The target is the HI0074 family nucleotidyltransferase substrate-binding subunit from Eubacteriales.

Target sequence: MQAYQENPAKIIRDGVIQRFEFTCELAWKTTREFLLGQGFTELNSPKATMRKAFSYGLIDDEQAWIALLNARSQTSHIYDDATAQEIYSQIESEFVSLFDNLIEQLKRG

Starting antibody Fv, numbered sequentially along each chain: VH: EVQLVESGGGLVQPGGSLRLSCAASGLTLRIEQMRWVRQAPGKGLEWVSLIDFDGETLYADSVKGRFIISRHNSKNILYLQMNSLRAEDTAVYFCARFDYFIGLDVWGQGTAVTVSA VL: DIQLTQSPSFLSASVGDRVTITCRASQGIDDELAWYQQKPGRAPKLLIYAADNLESGVPSRFSGSGSGTVFTLTISSLQPEDFATYYCQQYYNSPITFGQGTKLEIK

Predicted complex (target, then binder):
């Protein structure tokens, strides 16, 4: 049945989006704690934190991270499948590598 | 459906104490970032206190040392213990969920507190 | 703390008018600003977040714009149900802060 088949795929997609939301929260707050440990102050939002991370040299693509954070803002109130699918595609094609690079840099330092 | 319902407001004399409750349904307070916001009669919105998902708390200077925000995770209730109440604490008190990417996306309907001799 | 100043504080307009409310921040807040509608005796309702994102279920006549220090809320064709007080709120820094409000009355 087409409806049954679509439900499993939609469940998997929605699960990836939920993991993305959690990963975003962890990423910016872990980055914040790292930068506070380096003596920085007033890192009280995701965008402020990731912009500072770029200027410090912890990440190398500020605009990619801002796009990631903008996508996270969209996930909080998704009401249609088209938006959910677009975000899912960005996660797989772009955002996973940004998280991987950040984790690698945080481990080094 | 996500809902927040405040209770515990009322009339209290200056110097008195009152505990506000915010019952949550459709969300789990243990992992949420919550705020108390108040509105004096005929006035604008004023942030009062916060509790973040990790339990960190912060207070407005006007209430620091007098108010205590807390939550009971198994009951799914957020609290605001208000001590040493003053006339200027008279307001409707709202609890709200905070999201760092959106702001205050879920609000309760408020509970009224009147501090009067 | 980041101060938000709204203008005008009071606005009277006719049904069908285009209205604009401005919010100015005392420092740069990127796009981390929300707009709320509050009707008398009710809780505030989120309209716009991240300066220009429309909350689900909010009519498309509402829109937001701005970044940095100056932000606007626009209602493209005012309806009778839009009578309310509107607040901006920043979430760039703790503590969160609100503008003083703009009361909108329909002529």
């Amino acid at each position: 049945m087409q409806a049954y088949q679509e439900n499993p795929a939609k469940i998997i997609r929605d699960g990836v989006i939920q993991r993305f939301e959690f990963t975003c929260e962890l990423a910016w707050k872990t980055t914040r704690e790292f930068l506070l440990g380096q003596g920085f102050t007033e890192l009280n939002s995701p965008k402020a934190t990731m912009r500072k991370a770029f200027s410090y040299g912890l990440i190398d693509d500020e605009q990619a991270w801002i796009a990631l954070l903008n996508a996270r803002s969209q996930t909080s109130h998704i009401y249609d499948d088209a938006t959910a699918q677009e975000i899912y595609s960005q996660i797989e094609s772009e955002f996973v590598s940004l998280f991987d690079n950040l984790i690698e840099q945080l481990k080094r330092g | 459906e996500v809902q927040l319902v405040e209770s515990g407001g009322g009339l209290v004399q200056p110097g008195g104490s009152l505990r506000l409750s915010c019952a949550a349904s459709g969300l789990t307070l243990r992992i949420e970032q919550m705020r108390w916001v108040r509105q004096a009669p005929g006035k604008g919105l004023e942030w009062v206190s916060l509790i973040d998902f990790d339990g960190e708390t912060l207070y407005a200077d006007s209430v620091k040392g007098r108010f205590i925000i807390s939550r009971h995770n198994s009951k799914n209730i957020l609290y605001l213990q208000m001590n040493s109440l003053r006339a200027e604490d008279t307001a409707v008190y709202f609890c709200a969920r905070f999201d760092y990417f959106i702001g205050l996306d879920v609000w309760g309907q408020g509970t009224a507190v009147t501090v009067s001799a | 703390d980041i101060q938000l100043t709204q203008s005008p504080s009071f606005l009277s307009a006719s049904v069908g008018d285009r209205v604009t409310i401005t919010c100015r921040a005392s420092q740069g807040i990127d796009d981390e600003l929300a707009w709320y509608q509050q009707k008398p005796g009710r809780a505030p309702k989120l309209l716009i977040y991240a300066a220009d994102n429309l909350e689900s279920g909010v009519p498309s006549r509402f829109s937001g714009s701005g970044s940095g220090t100056v932000f606007t809320l626009t209602i493209s064709s005012l309806q009778p149900e839009d009578f309310a007080t509107y607040y901006c709120q920043q979430y760039y820094n703790s503590p969160i802060t609100f503008g003083q409000g703009t009361k909108l009355e329909i002529k």

All structures and effects described here are computed, not measured, and come from comparing predicted interfaces.

What happens with leucine in place of light Ser94?

The change is predicted to be advantageous. Serine, in CDR-L3, only grazes the target's loop residue Asn44, whereas leucine rests against it, and light Tyr49 gains a hydrogen bond to the target's His77. The larger side chain probably covers surface that serine leaves open. This design becomes the current lead.

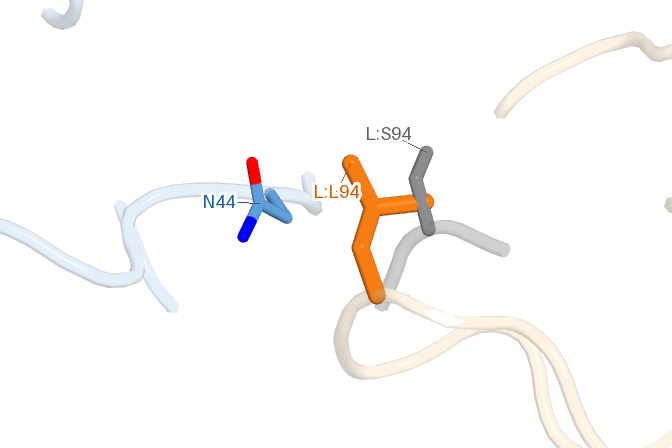
Leucine in place of light Ser94 beside the target's Asn44, with the old side chain gray, the new one orange and target residues blue. Dashes in these pictures mark polar contacts in a single prediction; only those that persist from model to model count as bonds in the text.

What about glutamine in place of heavy Phe53, lysine in place of light Asp31 and arginine in place of light Glu32?

This variant is expected to be a far weaker binder and is dropped. It cannot be placed reliably on the target, so its contacts are unknown. In the current lead, heavy Phe53 lies against the target's Lys29, light Asp31 forms a salt bridge with its Lys47, and light Glu32 touches that lysine while hydrogen bonding to Ser45. Turning both acids positive beside a lysine plausibly causes repulsion, though losing the aromatic ring may also matter.

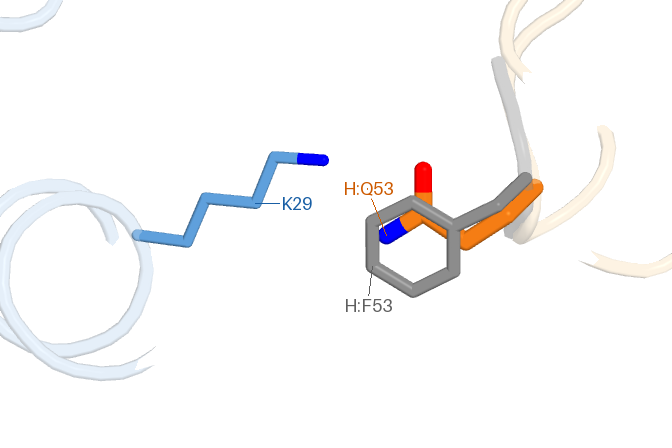
Glutamine in place of heavy Phe53 near the target's Lys29, with the variant laid onto the earlier pose.

How does the antibody fare with glutamine in place of light Glu55 and serine in place of light Leu94?

It scores below the current lead, which stays. Glu55, in CDR-L2, hydrogen bonds to the target's His77 and presses against it, but the neutral glutamine hardly reaches it. Light Tyr49 also loses its bond to His77. Serine still meets the target's Asn44 here, so the loosening around the histidine may be the cost, although this step does not separate the changes.

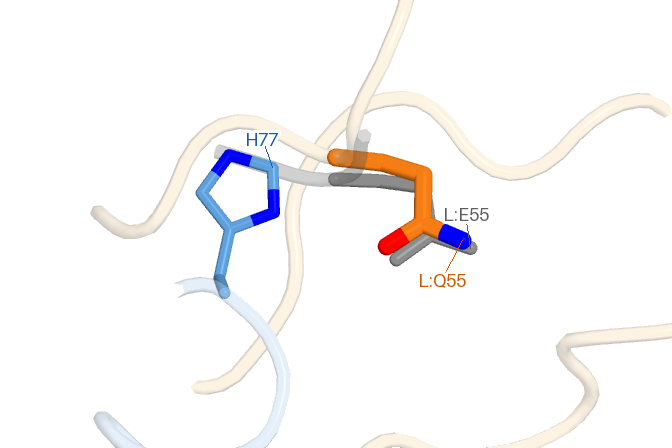
Glutamine in place of light Glu55, shown with the target's His77.

What follows from isoleucine in place of heavy Phe101 and serine in place of light Tyr49?

The pair is predicted to be damaging and is not kept. Phe101, in CDR-H3, nestles among the target's Trp28, Pro46, Leu69 and Arg72, while the framework residue Tyr49 lies along Ser73 and His77. With both rings gone, the binding pose moves: isoleucine meets the target's Lys47, Leu69, Asn70 and Ser73, and serine makes no lasting contact. The smaller side chains seem unable to hold the original arrangement.

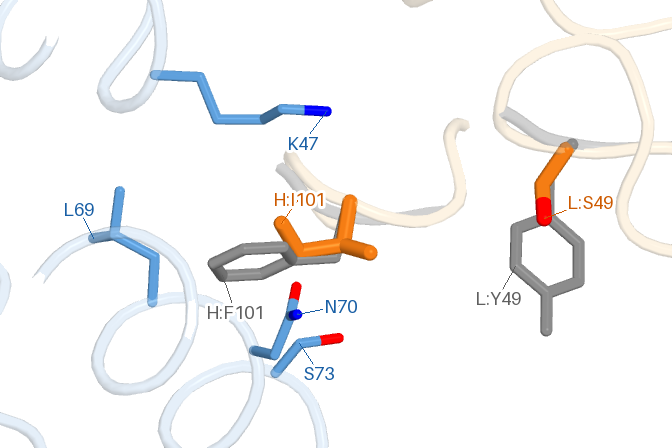
Isoleucine in place of heavy Phe101 and serine in place of light Tyr49, with the target's Lys47, Leu69, Asn70 and Ser73 and the old binder laid onto the new pose.

And tryptophan in place of heavy Phe101, on its own?

The design is predicted to bind worse, so phenylalanine stays. Tryptophan keeps the target's Pro46, Leu69 and Arg72, reaches Cys24 and hydrogen bonds to Glu25, but gives up Trp28. Meanwhile, light Tyr49 loses its hold on the target's Ser73 and its bond to His77. In this setting, accommodating the larger ring may cost more at neighboring positions than it gains.

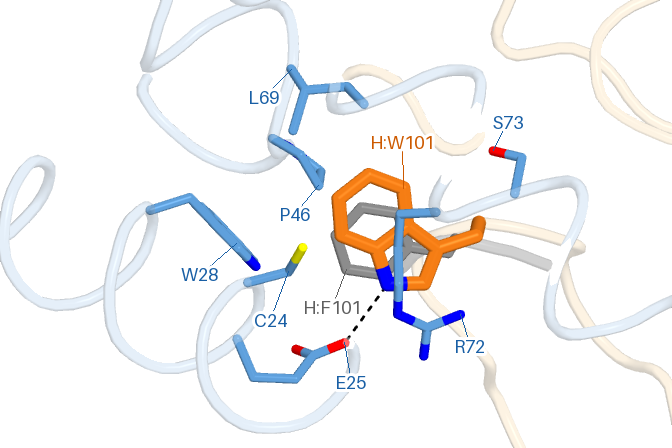
Tryptophan in place of heavy Phe101 among the target's Cys24, Glu25, Trp28, Pro46, Leu69, Arg72 and Ser73.

What does lysine in place of heavy Leu58 do?

It is predicted to be tolerated, scoring about level with the current lead, and is not carried forward. Leucine, in CDR-H2, has no consistent target contact, and lysine just brushes the target's Asn44. A salt bridge appears between heavy Glu56 and the target's Arg32 without any evident benefit.

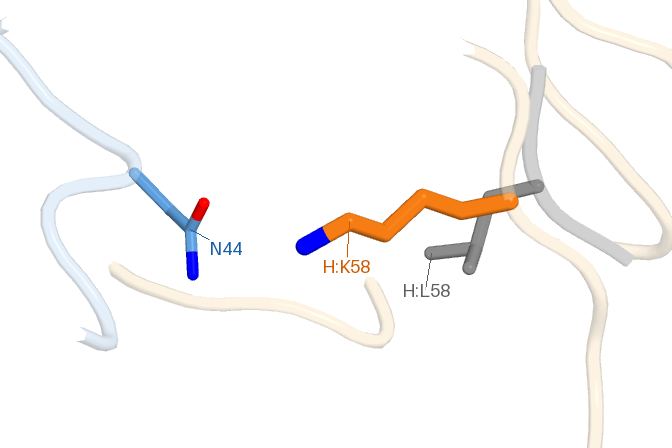
Lysine in place of heavy Leu58 near the target's Asn44.

What comes of leucine in place of light Asn53 and aspartate in place of light Glu55?

Together they score above the current lead, and both are carried forward. Asparagine scarcely touches the target's Gln74, while leucine settles onto the helix at Ser73 and Gln74. The shorter aspartate loses the hydrogen bond to the target's His77, as does light Tyr49, but heavy Asp52 gains a salt bridge to its Lys29. Fuller coverage of the helix is a plausible explanation, though neither change is tested alone.

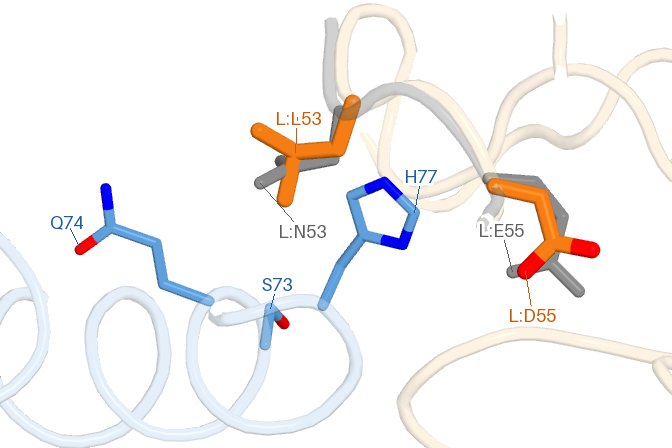
Leucine in place of light Asn53 and aspartate in place of light Glu55, with the target's Ser73, Gln74 and His77.

What is the effect of glycine in place of heavy Glu56, serine in place of heavy Asp99 and phenylalanine in place of light Leu54?

The result is expected to be a weaker binder and is set aside. The clearest loss is the salt bridge from heavy Asp99 to the target's Arg72, which serine cannot replace. Glycine gives up only a faint contact with the target's Arg32, and phenylalanine skims His77 just as leucine does. The missing charge pair is a likely contributor, but glycine could also loosen its loop.

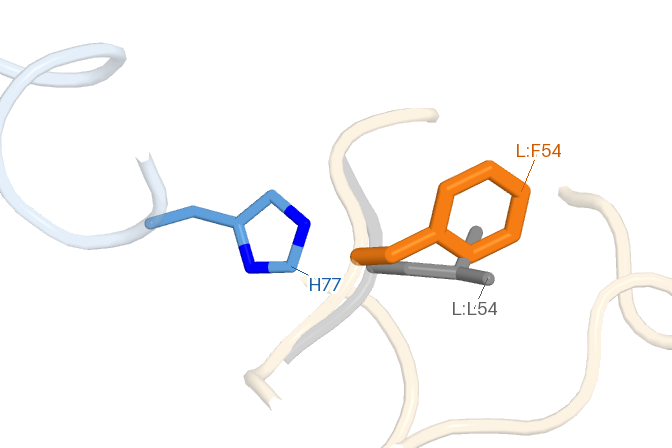
Phenylalanine in place of light Leu54 beside the target's His77.

How about tryptophan in place of heavy Tyr100, tyrosine in place of light Asp30 and aspartate in place of light Leu53?

This combination is predicted to be severely damaging, and the current lead stands. Tryptophan keeps the target's Trp28 and Pro46 but trades Lys29 for Asn44 and Ser45. Both new light-chain residues fall out of contact, removing Asp30's salt bridge to the target's Arg51 and Leu53's cover over Ser73 and Gln74. Losing a charge pair and a hydrophobic contact together could account for the drop.

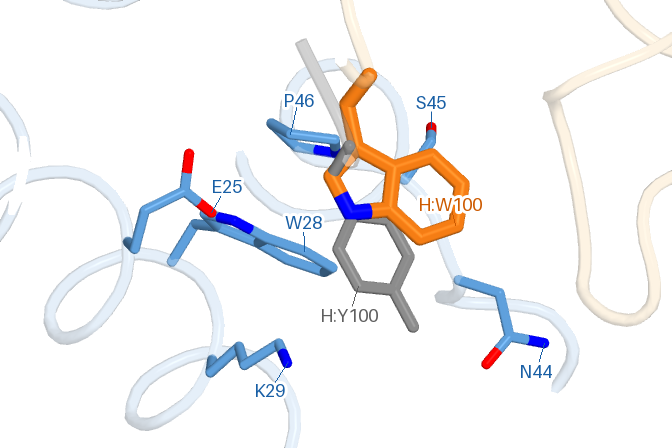
Tryptophan in place of heavy Tyr100, with the target's Glu25, Trp28, Lys29, Asn44, Ser45 and Pro46.

What happens with tryptophan in place of heavy Phe101 and asparagine in place of light Asp31?

The pair scores below the current lead and is not adopted. Tryptophan again bonds to the target's Glu25 and leaves Trp28. Asparagine exchanges the salt bridge to the target's Lys47 for hydrogen bonds to Lys47 and Asn70. On the heavy chain, Gln33 and Asp52 lose their links to the target's Lys29, and Asp99 its bridge to Arg72, so the new bonds apparently fail to offset the losses.

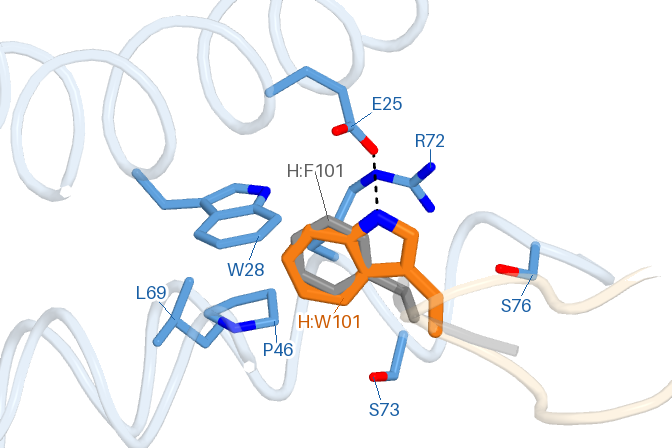
Tryptophan in place of heavy Phe101, with the target's Glu25, Trp28, Pro46, Leu69, Arg72, Ser73 and Ser76.

And isoleucine in place of heavy Glu56, together with tryptophan in place of heavy Phe101 and asparagine in place of light Asp31?

This design is predicted to bind better and becomes the current lead, with all three changes. The same links to the target's Lys29 and Arg72 are lost, and asparagine bonds as in the previous step. Now, however, tryptophan adds contact with the target's Ser73 and a backbone hydrogen bond with Ser76, heavy Phe53 spreads onto Trp28 and Arg32, and heavy Asp54 forms a salt bridge with Arg32.

Only Ile56 distinguishes this step from the previous one, so it makes the difference in this background. Like glutamate, it hardly touches the target's Arg32, which suggests an indirect effect, perhaps on how CDR-H2 sits.

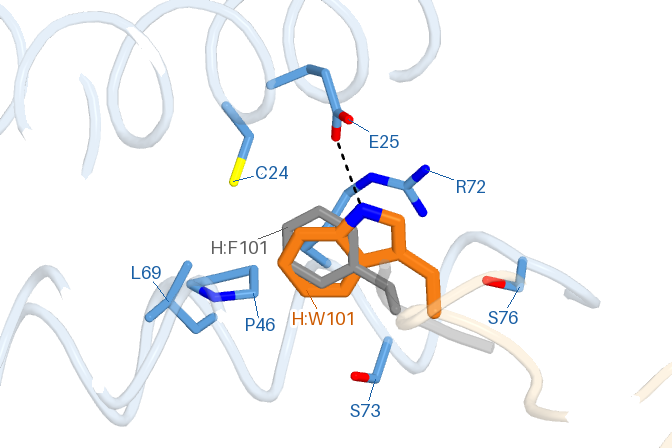
Tryptophan in place of heavy Phe101, with the target's Cys24, Glu25, Pro46, Leu69, Arg72, Ser73 and Ser76.

What does glutamate in place of heavy Gln33 bring?

The variant scores far below the current lead and is discarded. Neither side chain holds a contact with the target, so direct contacts do not explain the drop. Heavy Trp101 does lose the target's Ser73 and Ser76, hinting that the added charge disturbs CDR-H3.

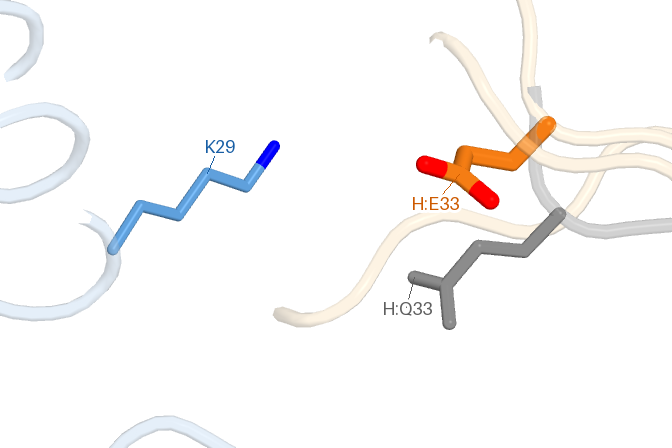
Glutamate in place of heavy Gln33, shown with the target's Lys29.

How does aspartate in place of light Ser56 compare?

It is predicted to be tolerated, with no real gain, and serine is retained. Both residues lean on the target's His77 and make a backbone hydrogen bond with Tyr79. A bond that relies on the backbone may be fairly indifferent to the side chain.

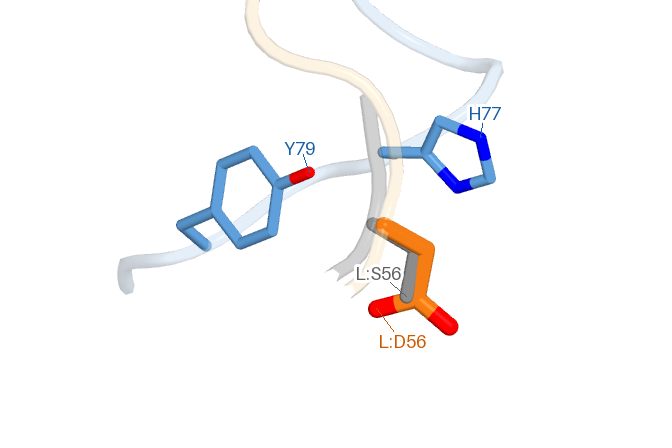
Aspartate in place of light Ser56 beside the target's His77 and Tyr79.

What about valine in place of light Asp30?

The antibody is predicted to bind much worse, so aspartate stays. In the current lead, this CDR-L1 acid forms salt bridges with the target's Lys47 and Arg51. Valine touches both, and Ile66 too, but cannot balance their charge. Across the interface, heavy Phe53 and Asp54 also let go of the target's Arg32. This single change suggests that the basic patch needs an acid more than extra hydrophobic contact.

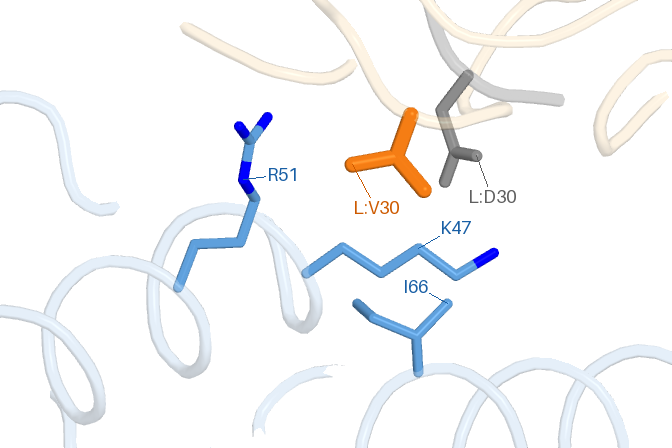
Valine in place of light Asp30, with the target's Lys47, Arg51 and Ile66.

What happens with leucine in place of heavy Ile102?

The predicted binding is essentially unchanged, and the current lead keeps isoleucine. Both rest on the target's Ser76, and leucine also reaches His77. Either shape of this medium-sized hydrophobic side chain seems to serve.

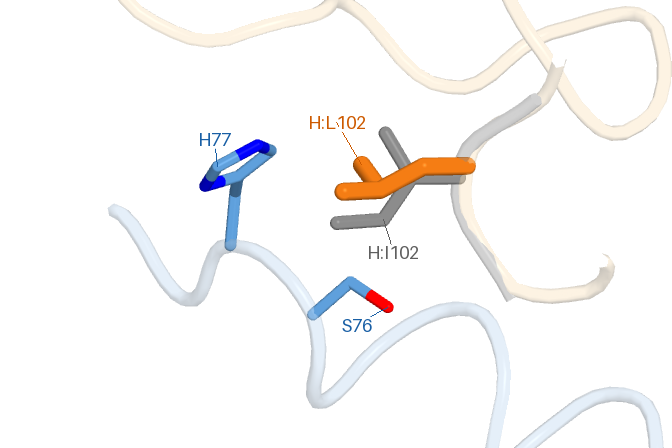
Leucine in place of heavy Ile102 beside the target's Ser76 and His77.

What follows from glycine in place of heavy Asp54, glutamine in place of light Asp55 and serine in place of light Leu94?

The set is predicted to be damaging and is left behind. Glycine removes the salt bridge to the target's Arg32, although heavy Asp52 takes it over. Glutamine keeps the hydrogen bond that Asp55 now makes to the target's His77 but loses the backbone bond with Tyr79, and serine retreats from Asn44. Light Asp30 also cedes the target's Arg51 to light Glu32. With so much rearranged, no single change can be blamed.

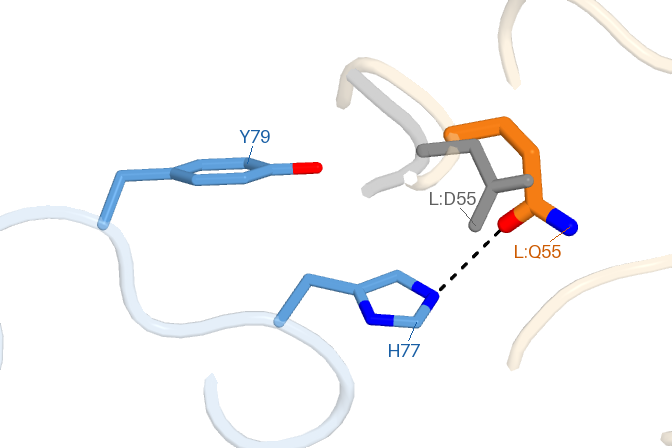
Glutamine in place of light Asp55, with the target's His77 and Tyr79.

How does the design fare with glycine in place of light Glu32, valine in place of light Ala50 and glutamate in place of light Leu53?

It is expected to be a much weaker binder and is not kept. No dependable arrangement on the target emerges, so only the old contacts offer clues. Glu32 lies against the target's Lys47, Ala50 sits at the edge of Ser73, and Leu53 covers Ser73 and Gln74. Removing an acid beside the lysine, crowding the helix or charging a hydrophobic contact could each contribute.

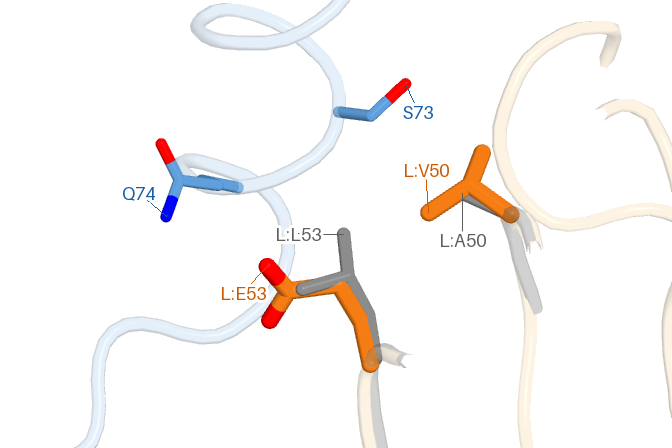
Glutamate in place of light Leu53 and valine in place of light Ala50 near the target's Ser73 and Gln74, with the variant laid onto the earlier pose.

The best design overall carries heavy Ile56 and Trp101 with light Asn31, Leu53, Asp55 and Leu94. It scores far above the starting antibody, and its interface is predicted with confidence.

Final sequence: VH: EVQLVESGGGLVQPGGSLRLSCAASGLTLRIEQMRWVRQAPGKGLEWVSLIDFDGITLYADSVKGRFIISRHNSKNILYLQMNSLRAEDTAVYFCARFDYWIGLDVWGQGTAVTVSA VL: DIQLTQSPSFLSASVGDRVTITCRASQGIDNELAWYQQKPGRAPKLLIYAADLLDSGVPSRFSGSGSGTVFTLTISSLQPEDFATYYCQQYYNLPITFGQGTKLEIK

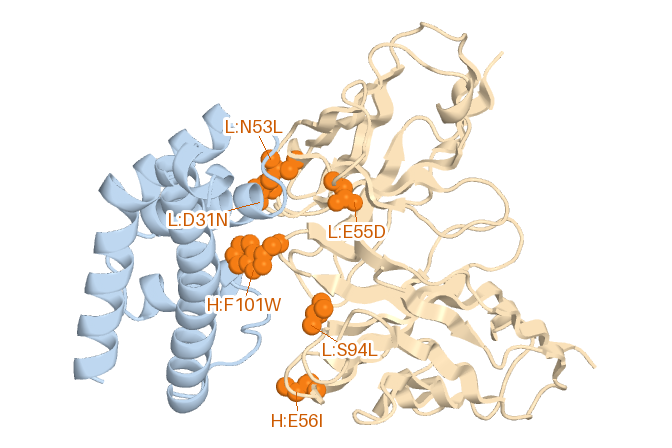
The whole final complex, with the target pale blue, the binder pale orange and side chains that differ from the start as orange spheres.

What does this target want from a binder?

The predictions favor an aromatic residue at heavy 101, set among the target's Pro46, Leu69 and Arg72. Tryptophan, which also bonds to Glu25, comes out ahead only in combination with heavy Ile56 and light Asn31. Around it, the favored design keeps rings at heavy 53, against the target's Trp28, Lys29 and Arg32, at heavy 100, against Pro46, and at light 49, against Ser76 and His77.

They also favor acids facing the target's basic residues, most clearly light Asp30 at Lys47 and Arg51, and more tentatively heavy Asp54 at Arg32. Leucine suits light 94, over the target's Asn44, and probably light 53, over Ser73 and Gln74. Light Asp55 supplies polar links to the target's His77 and Tyr79, while heavy 58, heavy 102 and light 56 allow some variation.

The clearest things to avoid are losing the acid at light 30 and adding one at heavy 33. On the evidence of combined changes only, the predictions also disfavor positive charges at light 31 and 32, an acid at light 53, and shrinking the rings at heavy 101 and light 49.